Side-chain substitutions in an antibody against a GIY-YIG domain-containing protein

The target was a GIY-YIG domain-containing protein from the Bacteroidota/Chlorobiota group: MFYVYIIFSESLNIYYKGFSTNIETRLIYHNSGKSPYTSKANDWELLYYLSHETKREALIEEKRLKKLNRTSIENLISKFNK

The starting antibody Fv had these heavy and light chains: VH: QVQLQESGPGLVKPSQTLSLTCSFSGFPVRKNLIFFGWIRQPSGKGLEWLAHILSERDKFYNPSLKSRLTISKDTSKNQVSLKITSVTAADTAVYFCAHYNPNRLYFDYWGQGTLVTVSS VL: DIQMTQSTSSLSASVGDRVTITCRASQSVGILLNWYQQKPGKAVKLLIYYADKLQSGVPSRFSGSGSGTDYTLTISSLQQEDFATYFCQQTENNPSTFGQGTKLEIK

Co-folded model of the target and the binder:
């Protein structure tokens, strides 16, 4: 499975959008300070994820999420958790 | 407030299948971000992680028990279940369900546990 | 599998004492170590995650330290409600494993 996800750091007040084939390993990578962008915090929380059957579908969706503004990201997360 | 309650058969005969259910409530309205696992404790012994579930596609099992374990989640019923096939006396334990945080790999809310005895 | 060893199975202490409980891993688990409190008839409570991070709602008298293979849980001034069994858990490797527990008893 190929995962597209959104994590949030309350301390940084930032959403990060990413892709992974193993979501638990990736979440630890973000919270362990090893990722160049997300290493500034260790309070990352998963707020959205979706699995895709192909890598191509997942990468297309990741690119789409990375273009969304903050309001659109927050609307997506709200809808996903309803 | 968060609540977890295990339900099980109490007594199971050897070679049968043990079925456990955990009812949950009081979690925020983030239904797709509520995850669970099962941990057991034989009498007078330590805790043993059995399994955890993120979704029906993402299940994680203790390798020593994987062939006998099935975890599932039914969010429409607010339930998580565990089945253990071909039980023996070694499966006698208190069984806990717990809420799982995959960002930090911990179990932050636990049920009270339910005792299952395997006896011939 | 990573074996977690709590070499002391039982400790006796008095209210007000400083108590240290130790946990050793058979190989490095880095920061991926948790501490839990268990009392009879009560739900297990998470105290510490990432070796030294205090869980929300846990009193500040609890602290964790260590890295690599050697970890400690410290209670700076023991309270009546702290008499319980304490477990460490590693989450570095599958399967996740727990220590055997350390029972803290009233002296």
């Amino acid at each position: 499975m190929f995962y597209v996800y959104i994590i949030f750091s309350e301390s940084l007040n930032i959403y990060y959008k990413g892709f992974s084939t193993n979501i638990e390993t990736r979440l630890i990578y973000h919270n362990s300070g090893k990722s160049p962008y997300t290493s500034k915090a260790n309070d990352w929380e998963l707020l959205y994820y979706l699995s895709h059957e192909t890598k191509r579908e997942a990468l297309i969706e990741e690119k789409r999420l990375k273009k969304l503004n903050r309001t659109s990201i927050e609307n997506l997360i709200s809808k996903f958790n309803k | 407030q968060v609540q977890l309650q295990e339900s099980g058969p109490g007594l199971v005969k050897p070679s049968q299948t043990l079925s456990l259910t955990c009812s949950f409530s009081g979690f925020p309205v983030r239904k797709n971000l509520i995850f669970f696992g099962w941990i057991r404790q034989p009498s007078g012994k330590g805790l043993e992680w059995l399994a955890h579930i993120l979704s029906e596609r993402d299940k994680f099992y203790n390798p020593s028990l994987k062939s006998r374990l099935t975890i599932s989640k039914d969010t429409s019923k607010n339930q998580v279940s565990l089945k253990i096939t071909s039980v023996t006396a070694a499966d006698t334990a208190v069984y806990f369900c717990a809420h799982y945080n995959p960002n930090r790999l911990y179990f932050d809310y636990w049920g009270q546990g339910t005792l299952v005895t395997v006896s011939s | 599998d990573i074996q977690m060893t709590q070499s002391t199975s039982s400790l006796s202490a008095s209210v007000g004492d400083r108590v240290t409980i130790t946990c050793r891993a058979s190989q490095s688990v880095g920061i991926l170590l948790n501490w839990y409190q268990q009392k009879p008839g009560k739900a297990v409570k998470l105290l510490i995650y990432y070796a030294d991070k205090l869980q929300s709602g846990v009193p500040s008298r609890f602290s964790g330290s260590g890295s690599g293979t050697d970890y400690t849980l410290t209670i700076s001034s023991l309270q009546q409600e702290d008499f319980a069994t304490y477990f460490c858990q590693q989450t570095e490797n599958n399967p996740s494993t727990f220590g055997q527990g350390t029972k803290l008893e009233i002296k």

Every structure and change in binding described here came from a computer model's assessment of predicted interfaces, and none was measured.

We begin with heavy Val29Leu, numbering sequentially along each chain, which left predicted binding unchanged. This valine, in CDR-H1, only grazed the target's Asn81, and the leucine did the same. An extra carbon apparently made little difference so far toward the edge of the interface, and the starting design was kept.

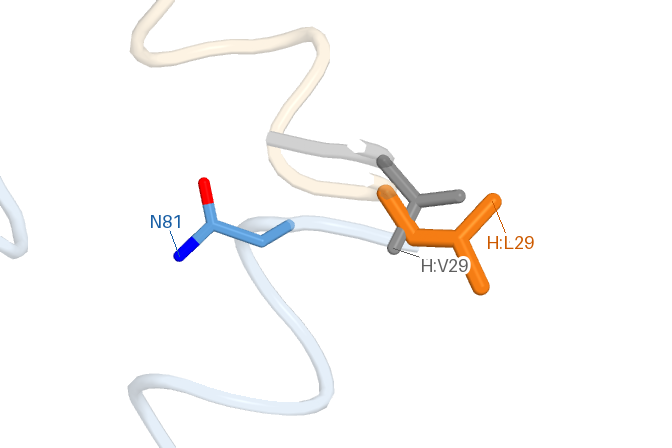
Heavy Val29Leu is shown beside target Asn81, with the old side chain in gray, the new one in orange and the target residue in blue. These views use one predicted model apiece and draw its polar contacts as dashes; the text counts only contacts that most of the models share.

Heavy Leu33Tyr reduced predicted binding. Unlike position 29, this CDR-H1 leucine was closely engaged, resting against the target's Leu46, Leu47, Tyr49, Phe80 and Asn81. That is a mostly hydrophobic patch, well suited to an aliphatic side chain. The mutant could not be placed reliably on the target, so either the bulk of the ring or its polar hydroxyl might have been the trouble.

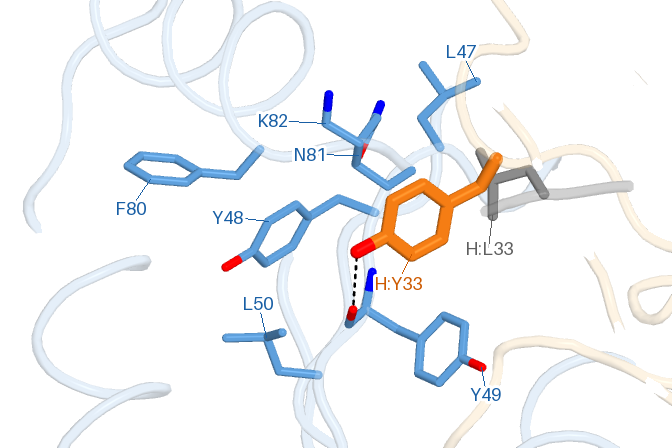
Heavy Leu33Tyr is shown with target residues including Leu47, Tyr49, Phe80 and Asn81.

With heavy Leu33Trp, the predicted effect was also negative. The model settled on no dependable arrangement for this complex, so the tryptophan's contacts were unknown. Its indole is largely hydrophobic but much bigger than leucine, which suggested that a greasy surface alone was not enough for the patch around target Leu47 and Phe80.

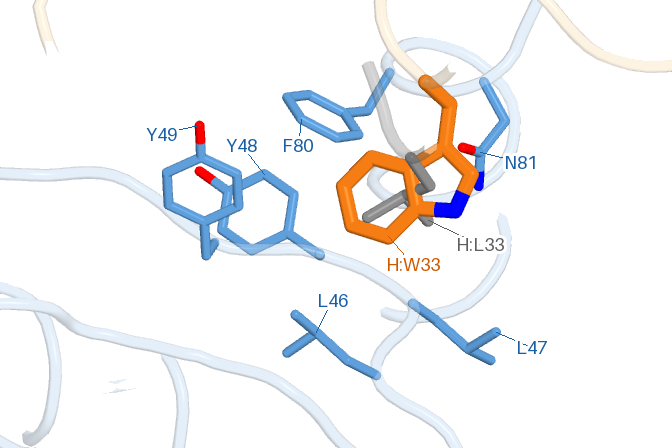
Heavy Leu33Trp appears among target residues Leu46 to Tyr49, Phe80 and Asn81.

Heavy Arg30Ser scored below the best design so far, which was still the starting antibody. The arginine, also in CDR-H1, had lain against Asn81 near the target's C-terminus. Serine is short and uncharged and may have been unable to replace that contact, although the mutant's position was too uncertain to confirm this.

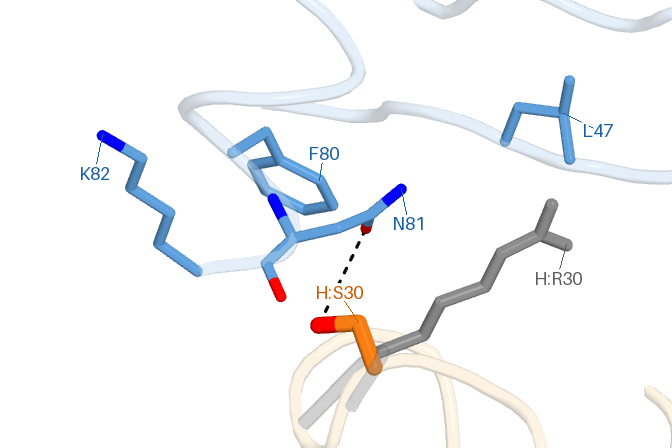
Heavy Arg30Ser is drawn with target Leu47, Phe80, Asn81 and Lys82.

In CDR-H3, heavy Asn101Phe was predicted to impair binding. The asparagine had made only glancing contact with target Glu45, and the mutant gave no trustworthy structure, so the contacts did not explain the result. One possibility is that a large ring disturbed the loop, whose neighbouring residues did engage the target.

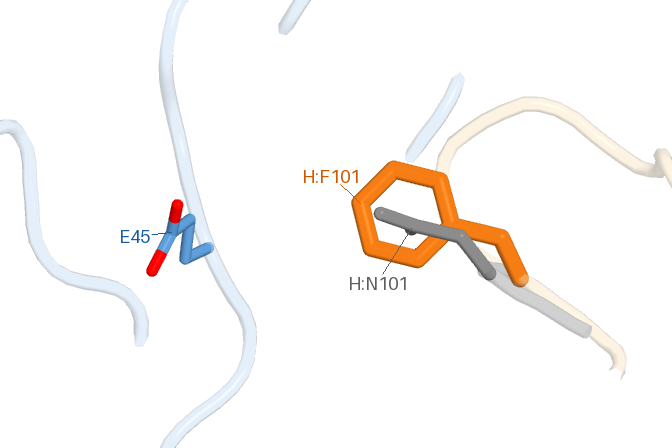
Heavy Asn101Phe is shown next to target Glu45.

The modelled interface deteriorated with heavy Arg57Ile, in CDR-H2. The arginine had leaned on the target's Met1. Isoleucine might seem a natural partner for methionine, but it is shorter, branched close to the backbone and unable to form side-chain hydrogen bonds. Lost reach or polarity could have been responsible, though no reliable placement was available to check.

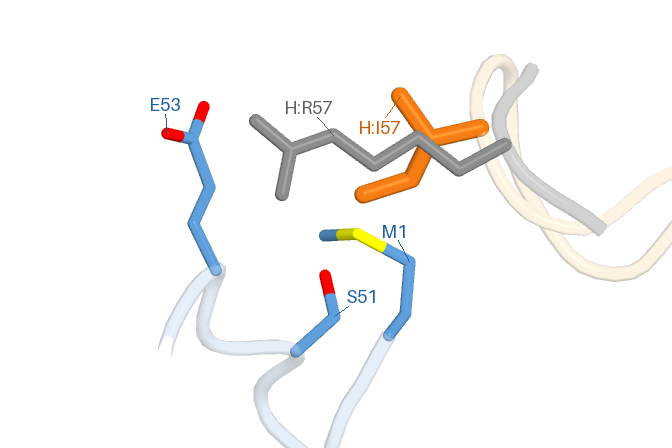
Heavy Arg57Ile appears with target Met1, Ser51 and Glu53.

Heavy Leu33Phe had a negative predicted effect, and its binding geometry remained unresolved. Phenylalanine lacks the hydroxyl of tyrosine, so that group could not be the common problem at this position. All three aromatic replacements had fared worse, and the simplest inference was that the space between target Leu46, Leu47 and Phe80 suited leucine better than a broad, rigid ring.

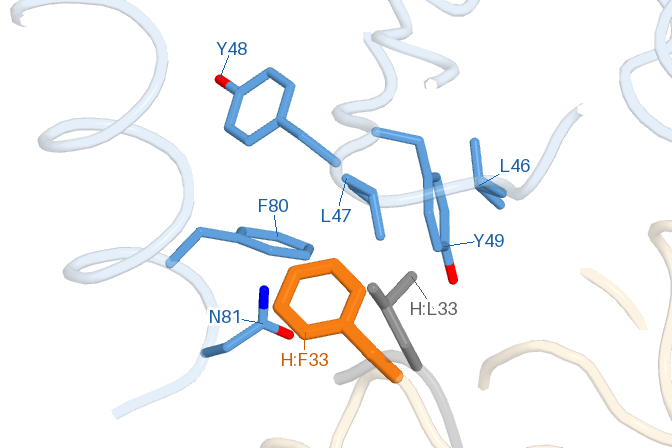
Heavy Leu33Phe, overlaid on the earlier design's pose, is shown with target Leu46 to Tyr49, Phe80 and Asn81.

Predicted binding was reduced by heavy Val29Tyr. The valine's faint contact with target Asn81 offered no explanation, and the model could not position the mutant with confidence. Since leucine had been tolerated here, the site may have had room for a modest aliphatic group, while tyrosine disturbed the shape of CDR-H1.

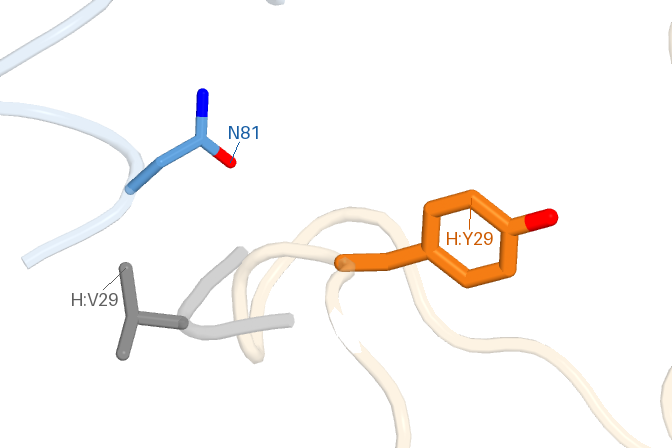
Heavy Val29Tyr, superimposed on the earlier design's pose, is shown near target Asn81.

Heavy Arg30Pro was predicted to impair binding and yielded no well-defined complex. Proline restricts the backbone and removes its amide hydrogen, but serine does neither and had also scored lower. What the two mutants shared was the loss of the long, charged side chain that had rested on target Asn81, making that the more economical explanation.

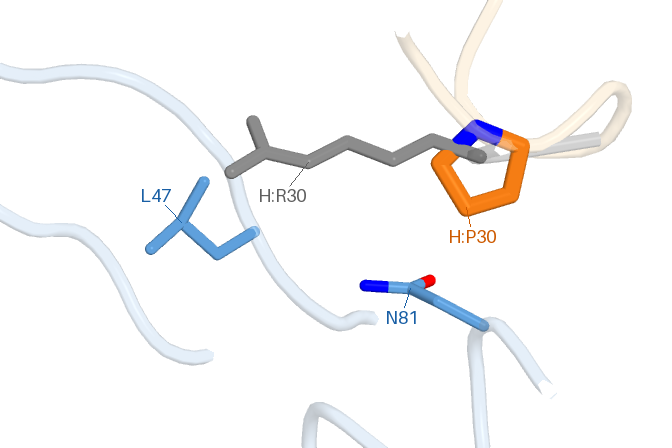
Heavy Arg30Pro is drawn beside target Leu47 and Asn81.

Heavy Asp58Glu scored below the starting design. This CDR-H2 aspartate had both hydrogen bonded to target Tyr3 and sat against it. Glutamate keeps the charge but carries it one carbon farther out. Hydrogen bonds are sensitive to distance and angle, so the extra length may have spoiled the fit, although the new contacts could not be established.

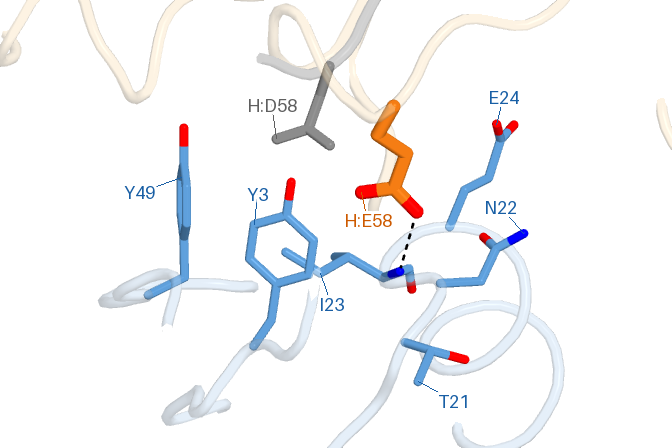
Heavy Asp58Glu is shown with target residues including Tyr3, Glu24 and Tyr49.

For heavy Asn32Ser, the predicted effect was negative. The CDR-H1 asparagine had nestled against target Phe80 and formed a hydrogen bond to its backbone. Serine can also donate a hydrogen bond, but perhaps could not span the same gap. The mutant's pose was uncertain, and the starting antibody remained the best design so far.

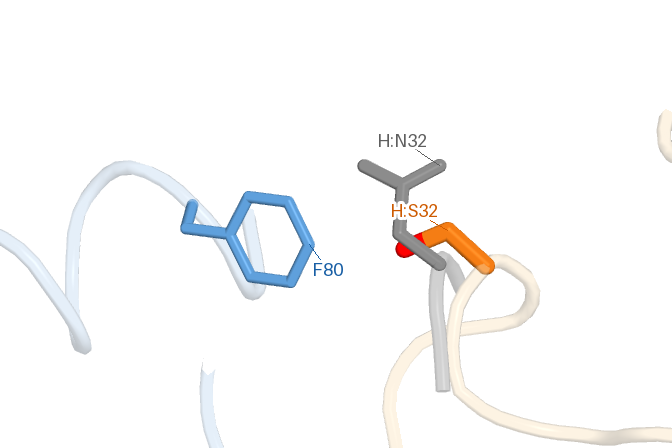
Heavy Asn32Ser appears alongside target Phe80.

Heavy Ser55Arg improved predicted binding. The CDR-H2 serine had scarcely reached Tyr49, on one of the target's strands. The arginine hydrogen bonded to that residue, with the backbone of each taking part, and lay against both target Tyr49 and Phe80. Its long stem and flat, charged tip are well suited to aromatic rings, which plausibly helped.

The neighbours rearranged too. Heavy Leu54 exchanged its backbone hydrogen bond to target Tyr49 for a packing contact, while heavy Leu33 lost touch with that tyrosine. Heavy Asp58 shifted its packing from target Tyr3 to Tyr49 and gained a hydrogen bond there. The benefit may therefore have reflected a wider reseating of CDR-H2. This mutant became the best design so far.

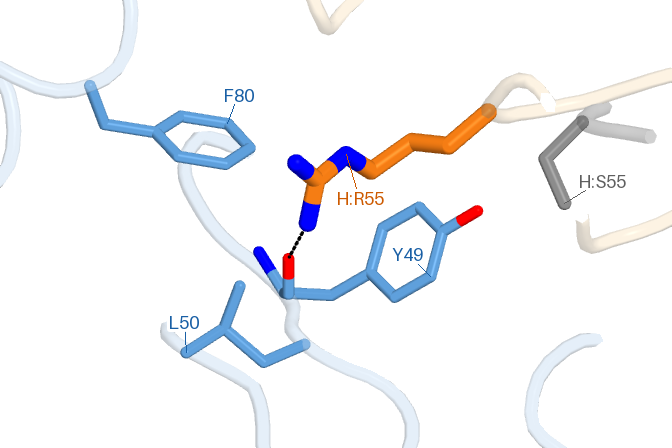
Heavy Ser55Arg is shown with target Tyr49, Leu50 and Phe80.

Added to that design, heavy Pro102Ile had a large positive predicted effect. The CDR-H3 proline had contacted only target Leu27. Isoleucine kept that contact and also reached Glu24 on the same target helix and Leu46 on a strand. The branched hydrocarbon probably filled the space between helix and strand more fully than the compact proline ring, and releasing proline's backbone constraint may have contributed. The substitution was carried forward with heavy Ser55Arg.

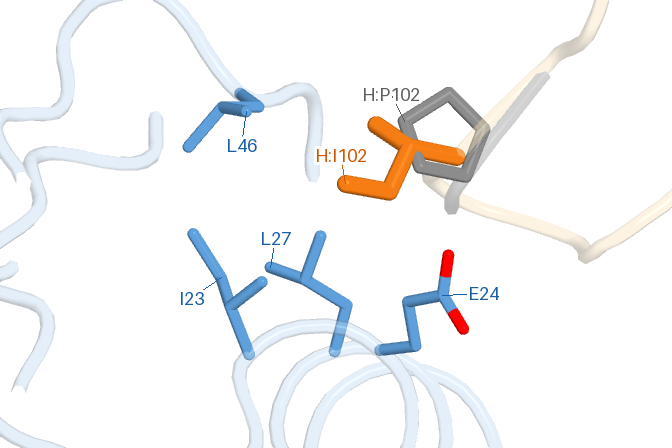
Heavy Pro102Ile is drawn among target Ile23, Glu24, Leu27 and Leu46.

Heavy Leu54Phe left predicted binding essentially unchanged from that double mutant. The phenylalanine preserved the CDR-H2 leucine's contact with target Tyr49 and extended to Glu24. Over in CDR-H3, however, heavy Asn103 lost its hydrogen bond to target Glu45, and heavy Arg104 lost its salt bridge to the same residue. Gains and losses may have cancelled, and the leucine stayed.

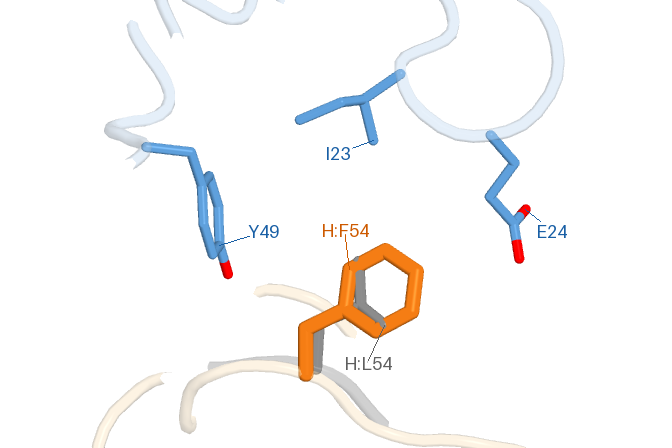
Heavy Leu54Phe appears with target Ile23, Glu24 and Tyr49.

With light Tyr50Asn, in CDR-L2, the modelled interface improved. The tyrosine had rested on target Ile28, whereas the asparagine made no persistent contact with the target, so its own interactions could not explain the gain. Meanwhile, heavy Arg104 gave up its salt bridge with target Glu45, settled against target Asn31 and hydrogen bonded to the backbone of target Asn42. Removing the bulky ring may have allowed that arginine a more favorable position. The substitution joined the other two in the best design so far.

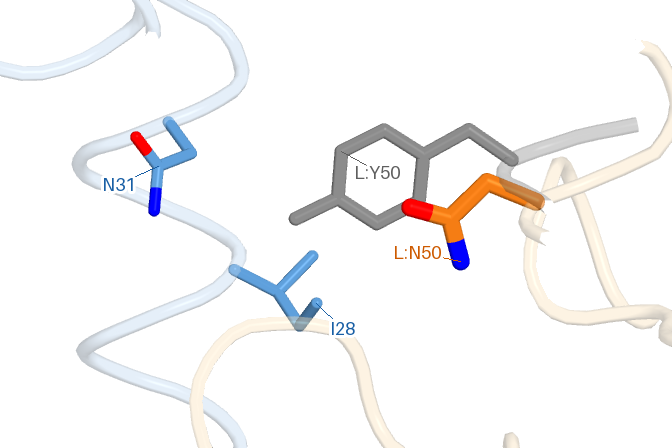
Light Tyr50Asn is shown near target Ile28 and Asn31.

Heavy Asn32Tyr scored below that triple mutant. The tyrosine found target Leu47, but gave up the asparagine's packing against target Phe80 and the hydrogen bond to its backbone. Heavy Arg30 also came away from target Asn81. With both a smaller and a larger replacement faring worse, asparagine seemed to offer the length and polar group that suited this spot, and it was retained.

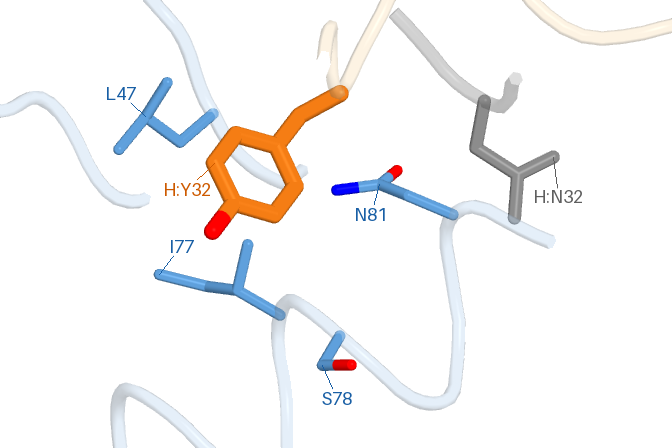
Heavy Asn32Tyr is shown with target Leu47, Ile77, Ser78 and Asn81, with the old binder overlaid on the new pose.

The best design overall combined heavy Ser55Arg, heavy Pro102Ile and light Tyr50Asn, and scored far above the start in predicted binding: VH: QVQLQESGPGLVKPSQTLSLTCSFSGFPVRKNLIFFGWIRQPSGKGLEWLAHILRERDKFYNPSLKSRLTISKDTSKNQVSLKITSVTAADTAVYFCAHYNINRLYFDYWGQGTLVTVSS VL: DIQMTQSTSSLSASVGDRVTITCRASQSVGILLNWYQQKPGKAVKLLIYNADKLQSGVPSRFSGSGSGTDYTLTISSLQQEDFATYFCQQTENNPSTFGQGTKLEIK

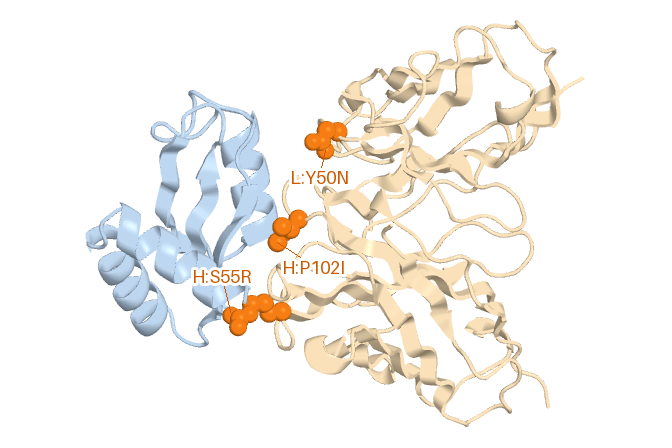
The whole final complex is shown with the target in pale blue, the antibody in pale orange and the side chains that differ from the start as orange spheres.

So what did this target want from a binder? The predictions favored branched aliphatic side chains on its hydrophobic surface: isoleucine at heavy 102, against target Glu24, Leu27 and Leu46, and leucine at heavy 33, against target Leu46, Leu47 and Phe80. They also favored arginine at heavy 55, spanning target Tyr49 and Phe80. At light 50, a small polar residue was preferred to tyrosine, possibly because it left room for heavy Arg104.

Around these positions, the model preferred polar side chains of particular lengths: asparagine at heavy 32 for the backbone of target Phe80, aspartate at heavy 58 for target Tyr49 and Ser51, arginine at heavy 30 for target Asn81, and arginine at heavy 57 for target Met1 and Ser51. Heavy His52 and Tyr100 hydrogen bonded to target Glu24, and heavy Asn103 to target Glu45 and the Leu46 backbone, although no mutant tested those three antibody positions.

The predictions argued against aromatic rings at heavy 29, 32, 33 and 101, against shortening heavy 30, 32 or 57, and against lengthening heavy 58. Added bulk was favored where it reached more of the target while preserving the main polar contacts around it.